# A minibinder against an aromatic patch on a SnoaL-like domain

This site on a SnoaL-like domain-containing protein posed a problem of mixed chemistry. Phenylalanines, a leucine and a proline formed a hydrophobic patch, bordered by a lysine and an aspartate on a helix and a serine at the end of a strand. A binder had to cover the nonpolar surface while accommodating polar groups that are costly to take out of water.

Target sequence: MLSNDQKNTVLAATTAASQQWQAAFNAGNAALCAAQYEPTATMHARPFGTFTGTTEIQAFWQKLIADGFSDVEYLDPTIEVVDATSAVLTSGWKMNNAQGVIHKELWVLQADGTAKLRVDDFEAMS

Starting minibinder, 85 residues: MSRAMRALLEYVESGKLDDQKVILAVASVVYASRGREEVVRRLGKEVRKFRREGEYDIADQVEALAEAFAEETGLLEEFRRYLSQ

All structures and effects on binding were computed, not measured.

In the starting model, the binder's helix 2 lay across the target's Pro47, Phe48 and Phe69, and the loop before it faced the target's Lys63 and Asp67. Each mutant was made from the running best and compared with it, and its substitutions were carried forward only if it ranked higher.

## The strand edge and the binder's loop

S28V made predicted binding weaker. The binder's Ser28, on helix 2, had only grazed the target's Met125 and Ser126, and with valine the binder could not be placed reliably. The lost hydroxyl or the added branch may have mattered, but such light contact explained little.

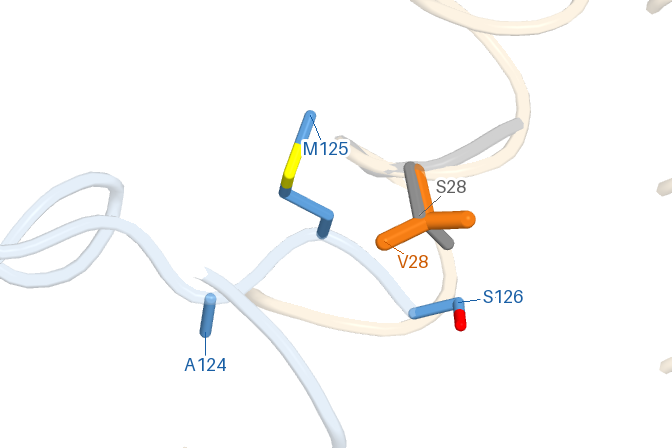
S28V laid onto the earlier pose near target Ala124, Met125 and Ser126, with the old side chain gray, the new one orange and target residues blue. The close-ups each come from a single predicted structure, whose polar contacts are dashed; the text goes by what most predictions agree on, which may be fewer bonds.

With D18V+K21N, the modelled complex seemed more loosely bound. The binder's loop residue Asp18 had formed a salt bridge and a backbone hydrogen bond to the target's Lys63, while Lys21 on helix 2 had rested against the target's Phe69. The mutant had no dependable pose, and the effects of removing the acid and shortening the lysine could not be separated.

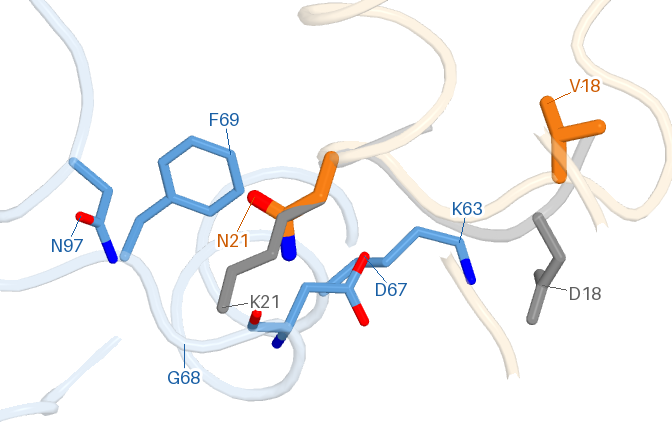
D18V+K21N laid onto the earlier pose, with target Lys63, Asp67 and Phe69.

In silico, D18E raised affinity for the target greatly, and this mutant became the running best. Glu18, longer by a methylene, kept the backbone hydrogen bond to the target's Lys63 but lost the salt bridge. Farther along the binder, Leu24 gained packing against the target's Met125, and Ser28 gained hydrogen bonds to the backbone and side chain of the target's Ser126. The benefit may therefore have come from better seating of helix 2 against the strand.

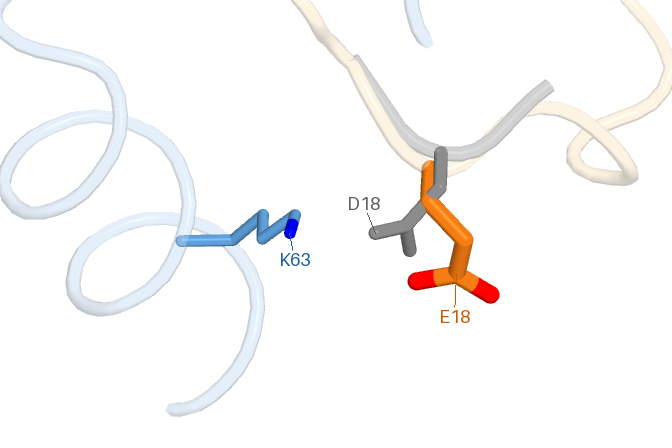
D18E beside target Lys63.

Introducing A25T was predicted to lower binding sharply. The binder's Ala25, on helix 2, had been just within reach of the target's Ser126, and threonine left the binding mode unresolved. A β-branched side chain is bulkier than alanine and less suited to a helix, and either property could have disturbed the approach to the strand.

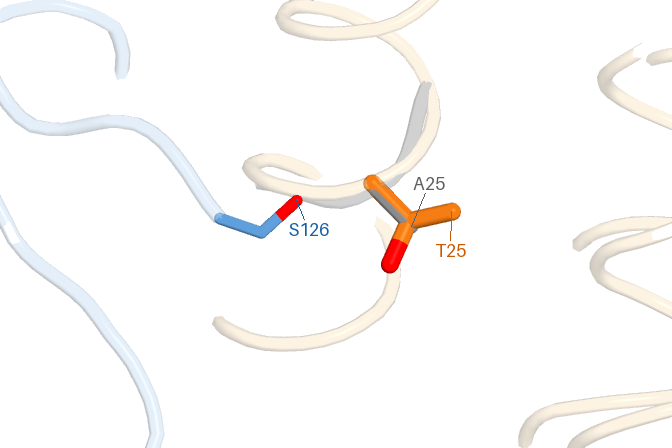
A25T laid onto the earlier pose, beside target Ser126.

Q20K+S28Y made computed binding much weaker. The binder's Gln20, early in helix 2, had nestled among the target's Phe48, Lys63, Leu64, Asp67 and Phe69, and its Ser28 had hydrogen-bonded to the target's Ser126. No trustworthy pose emerged. A tyrosine ring could hardly reproduce serine's short hydrogen-bonding reach, although this pair did not isolate either substitution.

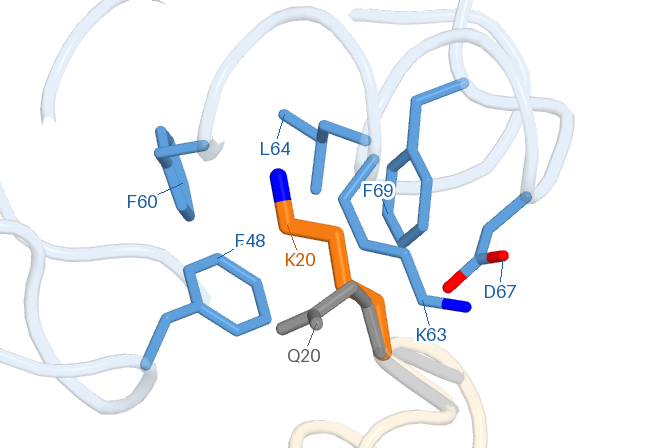
Q20K laid onto the earlier pose, among target Phe48, Phe60, Lys63, Leu64, Asp67 and Phe69.

With D19N, the predicted complex seemed more tightly bound, and the substitution joined D18E in the running best. The binder's loop residue Asp19 had held its negative charge close to the target's Asp67, whereas Asn19 merely brushed that residue. An amide of nearly the same size probably relieved the repulsion while preserving the shape of the loop.

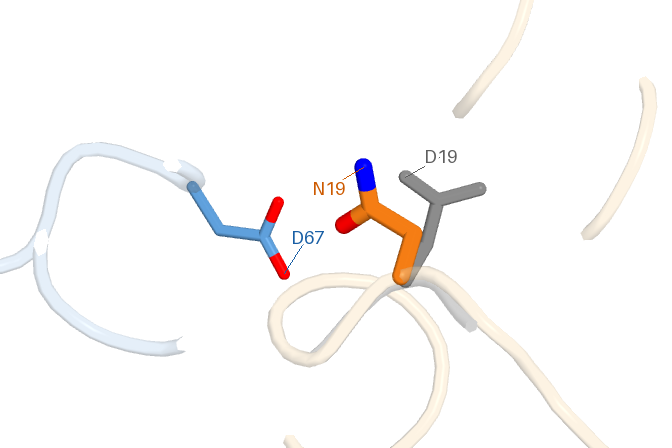
D19N beside target Asp67.

## Where the loop meets helix 2

In silico, K21M lowered affinity. In the running best, the binder's Lys21 hydrogen-bonded to the backbone of the target's Asp67 and lay against Gly68 and Phe69 beside it. Met21 made no lasting contact with the target, and the binder adopted a different pose. Methionine offers a long, flexible chain but no hydrogen-bond donor, which suggested that the lysine's amine helped to position the helix.

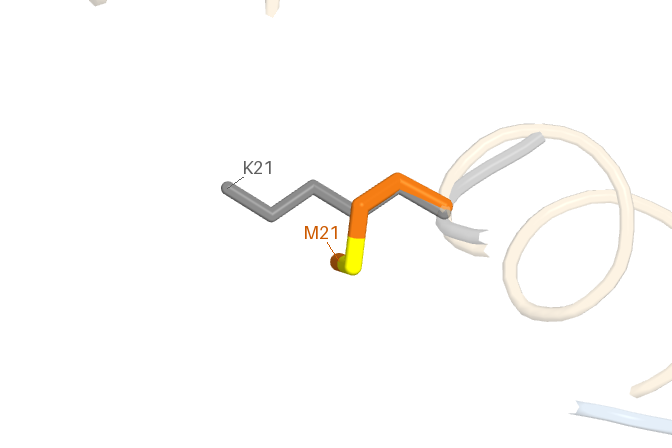
K21M, with the old binder laid onto the new pose.

Introducing N19H was expected to lower binding. Like the asparagine before it, the binder's His19 made only glancing contact with the target's Asp67, and the binder's Lys21 even gained a backbone hydrogen bond to that aspartate. The contacts did not account for the decline, though the larger ring may have suited the loop less well.

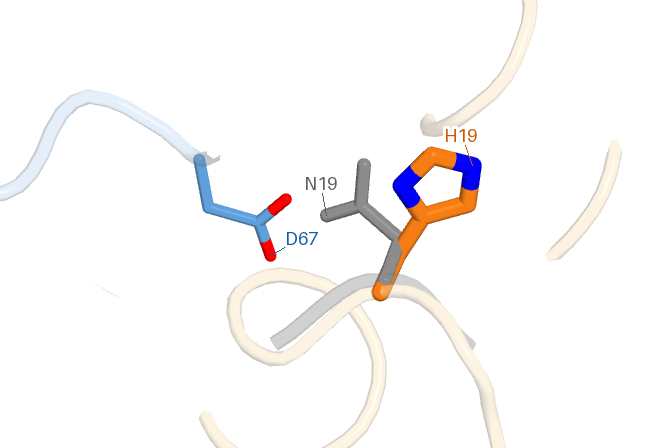
N19H beside target Asp67.

Q20F made predicted binding little different, and the running best kept Gln20. The binder's Phe20 retained the glutamine's packing partners and its backbone hydrogen bond to the target's Asp67, and also reached the target's Phe60. The binder's Glu18 regained a backbone hydrogen bond to the target's Lys63, which had lapsed in the running best. The pocket evidently had room for a ring, but the added contacts brought no clear advantage.

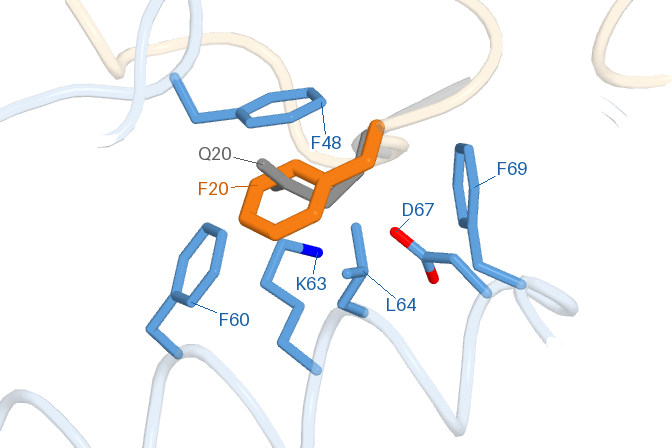
Q20F among target Phe48, Phe60, Lys63, Leu64, Asp67 and Phe69.

## The helices over the hydrophobic patch

With L24P+S28A, the modelled complex seemed far more loosely bound. The binder's Leu24 had spanned the site, touching the target's Pro47, Phe48, Phe69 and the strand from Ala124 to Ser126. The mutant found no convincing placement. Proline would be expected to reduce that packing and distort helix 2, while alanine removed the hydroxyl that bonded to the target's Ser126. Either change could have contributed.

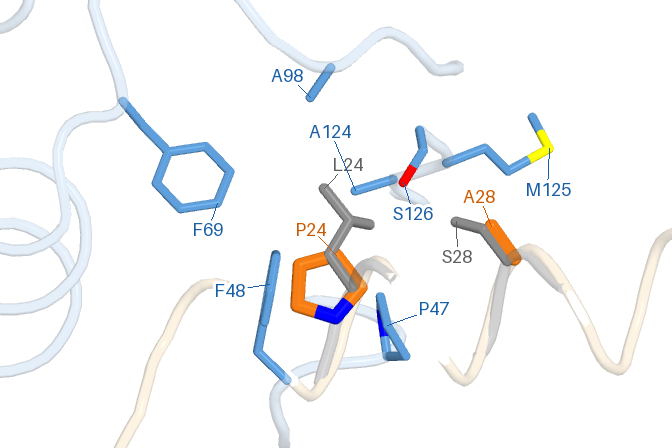
L24P+S28A laid onto the earlier pose, with target Pro47, Phe48, Phe69 and Ala124 to Ser126.

In silico, A27Q lowered affinity steeply. The methyl group of the binder's Ala27, on helix 2, had sat against the target's Pro47, and with glutamine the pose became uncertain. The helix probably passed too close to this target loop to admit a long polar side chain.

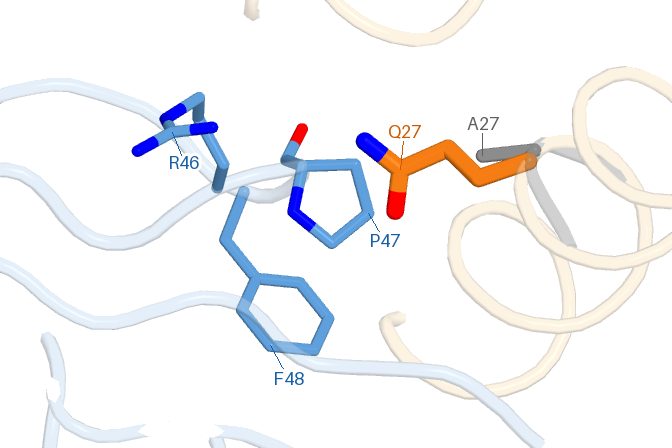
A27Q laid onto the earlier pose, near target Arg46, Pro47 and Phe48.

Introducing K21I was predicted to lower binding. The binder again shifted pose, and Ile21 kept neither the lysine's hydrogen bond to the target's Asp67 backbone nor its contact with the target's Gly68 and Phe69. Branched and unbranched hydrophobic residues had thus behaved alike, supporting the inference that this position needed a polar tip.

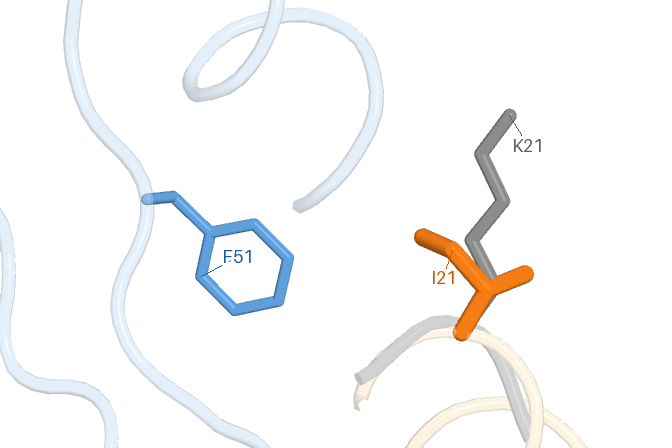
K21I near target Phe51, with the old binder laid onto the new pose.

Q20I made computed binding much weaker. The binder's Ile20 still occupied the pocket and reached the target's Phe60, but it lost both packing and the backbone hydrogen bond to the target's Asp67. The binder's Leu24 also came away from the target's Pro47. Since phenylalanine had been tolerated, hydrophobicity alone was an unlikely cause. Branching next to the backbone may instead have altered how the helix sat.

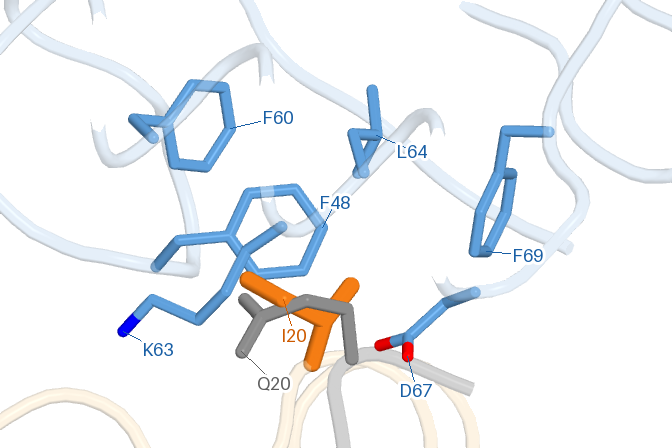
Q20I among target Phe48, Phe60, Lys63, Leu64, Asp67 and Phe69.

With S28V, now on the D18E+D19N background, the predicted complex seemed far more loosely bound. Here the binder's Ser28 had been hydrogen-bonding to the target's Ser126, which a valine side chain cannot do, and no reliable pose was obtained. The penalty was larger than in the starting design, plausibly because the serine now had more to lose.

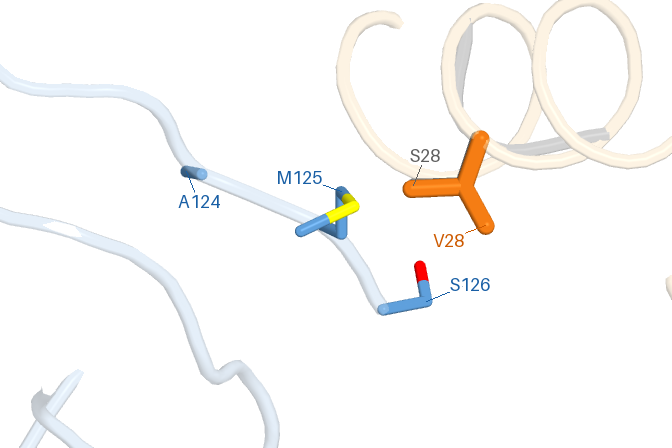
S28V laid onto the earlier pose, near target Ala124, Met125 and Ser126.

In silico, V12W lowered affinity greatly. The binder's Val12, on helix 1, had made no persistent contact with the target, so no lost interaction explained why the mutant lacked a settled pose. The large indole may have disrupted the binder's own packing or crowded the target around Pro47.

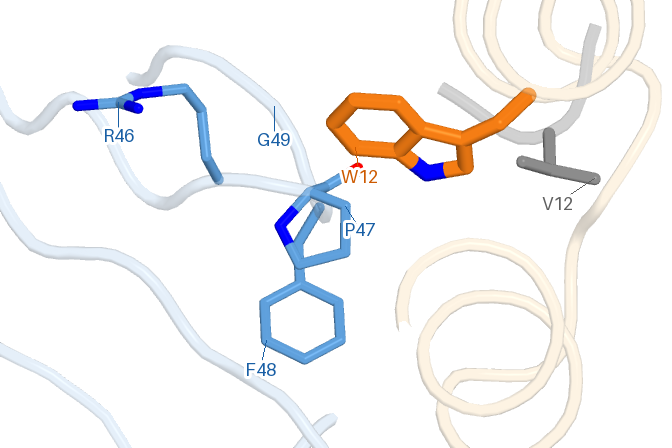
V12W laid onto the earlier pose, near target Arg46, Pro47, Phe48 and Gly49.

Introducing A25L was expected to lower binding sharply. The binder's Ala25 had only skimmed the target's Ser126, yet leucine left the complex poorly defined, as threonine had. Leucine is comfortable in helices, so limited space was the simpler explanation for both results.

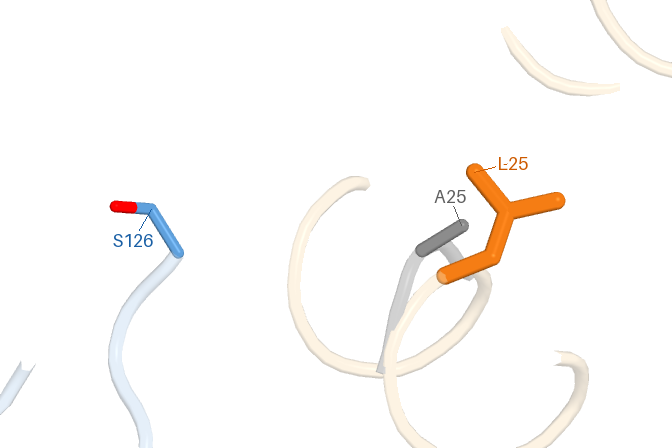
A25L beside target Ser126.

## The rim around the target's Lys63 and Asp67

E13V+E18R made predicted binding much weaker. The binder's Glu13, on helix 1, had leaned on the target's Pro47, and its Glu18 had lightly touched the target's Lys63 and Asp67. The mutant could not be positioned with confidence. Arginine may have been repelled by that lysine, and valine may have been too short to reach the proline, but neither was tested alone.

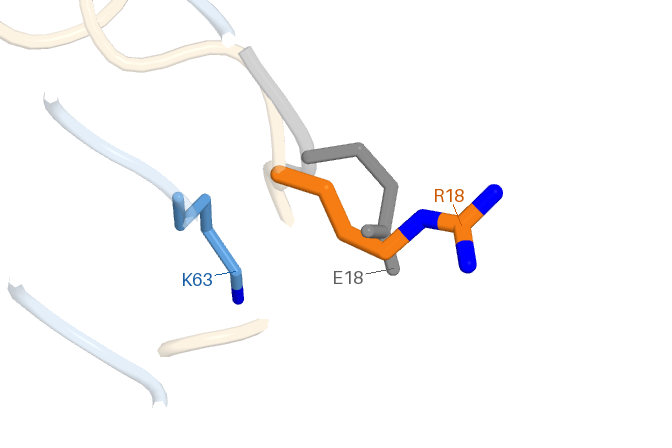
E18R laid onto the earlier pose, beside target Lys63.

With N19S+Q20K, the modelled complex seemed more tightly bound, and both substitutions entered the running best. The binder's Ser19 remained small, neutral and only marginally in contact with the target's Asp67. Its Lys20 kept the glutamine's packing partners and backbone hydrogen bond, and added the target's Phe60. Lysine's methylenes can lie against aromatic rings while its charge complements a nearby aspartate, but the gain could be assigned only to the pair. The result also pointed to tyrosine as the likelier problem in Q20K+S28Y, although position 19 differed as well.

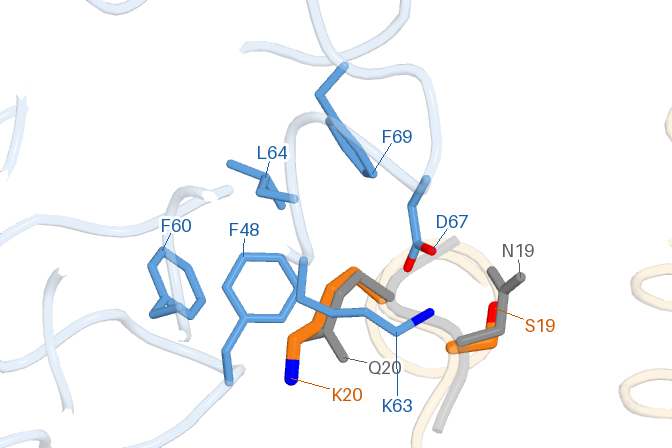
N19S+Q20K among target Phe48, Phe60, Lys63, Leu64, Asp67 and Phe69.

In silico, E18D+S19D lowered affinity steeply. The binder's Glu18 and Ser19 had made only faint contact with the target's charged rim, yet restoring the starting aspartates left no credible pose. This agreed with the earlier single substitutions, which had favored glutamate over aspartate at 18 and asparagine over aspartate at 19. Renewed repulsion from the target's Asp67 was a plausible contributor.

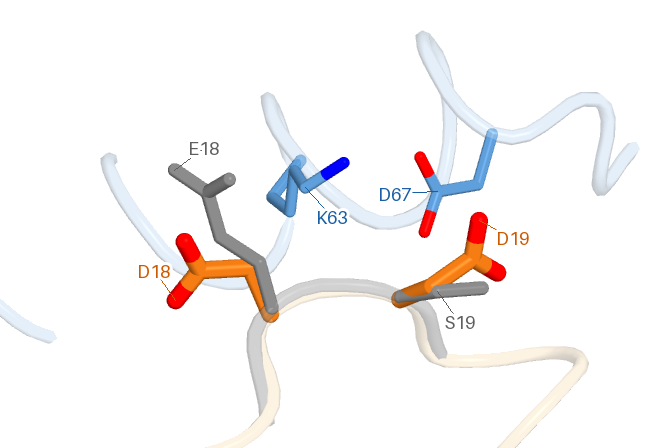
E18D+S19D laid onto the earlier pose, near target Lys63 and Asp67.

## The interface as a whole

The best design overall carried D18E+D19S+Q20K relative to the start. It was predicted to bind far better than the starting design, with a confidently modelled interface.

Final sequence: MSRAMRALLEYVESGKLESKKVILAVASVVYASRGREEVVRRLGKEVRKFRREGEYDIADQVEALAEAFAEETGLLEEFRRYLSQ

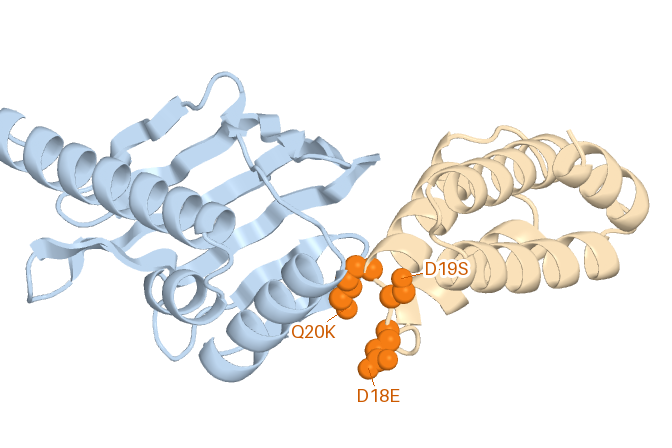
The final complex, with the target pale blue, the binder pale orange and side chains that differ from the start as orange spheres.

In the final model, helix 2 carried the interface. The binder's Lys20 filled the pocket bounded by the target's Phe48, Phe60, Leu64 and Phe69, and both it and its neighbor Lys21 hydrogen-bonded to the target's Asp67. The binder's Ile23 and Leu24 covered the target's Pro47 and Phe48, with the leucine extending to Phe69 and the strand, while the binder's Glu13 and Ala27 also rested on the proline.

The predictions favored a binder with a long or aromatic side chain without β-branching at 20, lysine at 21, and alanine at 25 and 27. Aliphatic residues at 23 and 24 fitted the patch, although neither was varied alone. Serine was preferred at 28, even though its hydrogen bonds to the target's Ser126 were not among the final contacts. In the loop, the predictions favored glutamate at 18 and a small, neutral polar residue at 19. They disfavored aspartate at those loop positions, hydrophobic replacements at 21, isoleucine at 20, and added bulk at 12, 25, 27 or 28, however little some of these positions touched the target.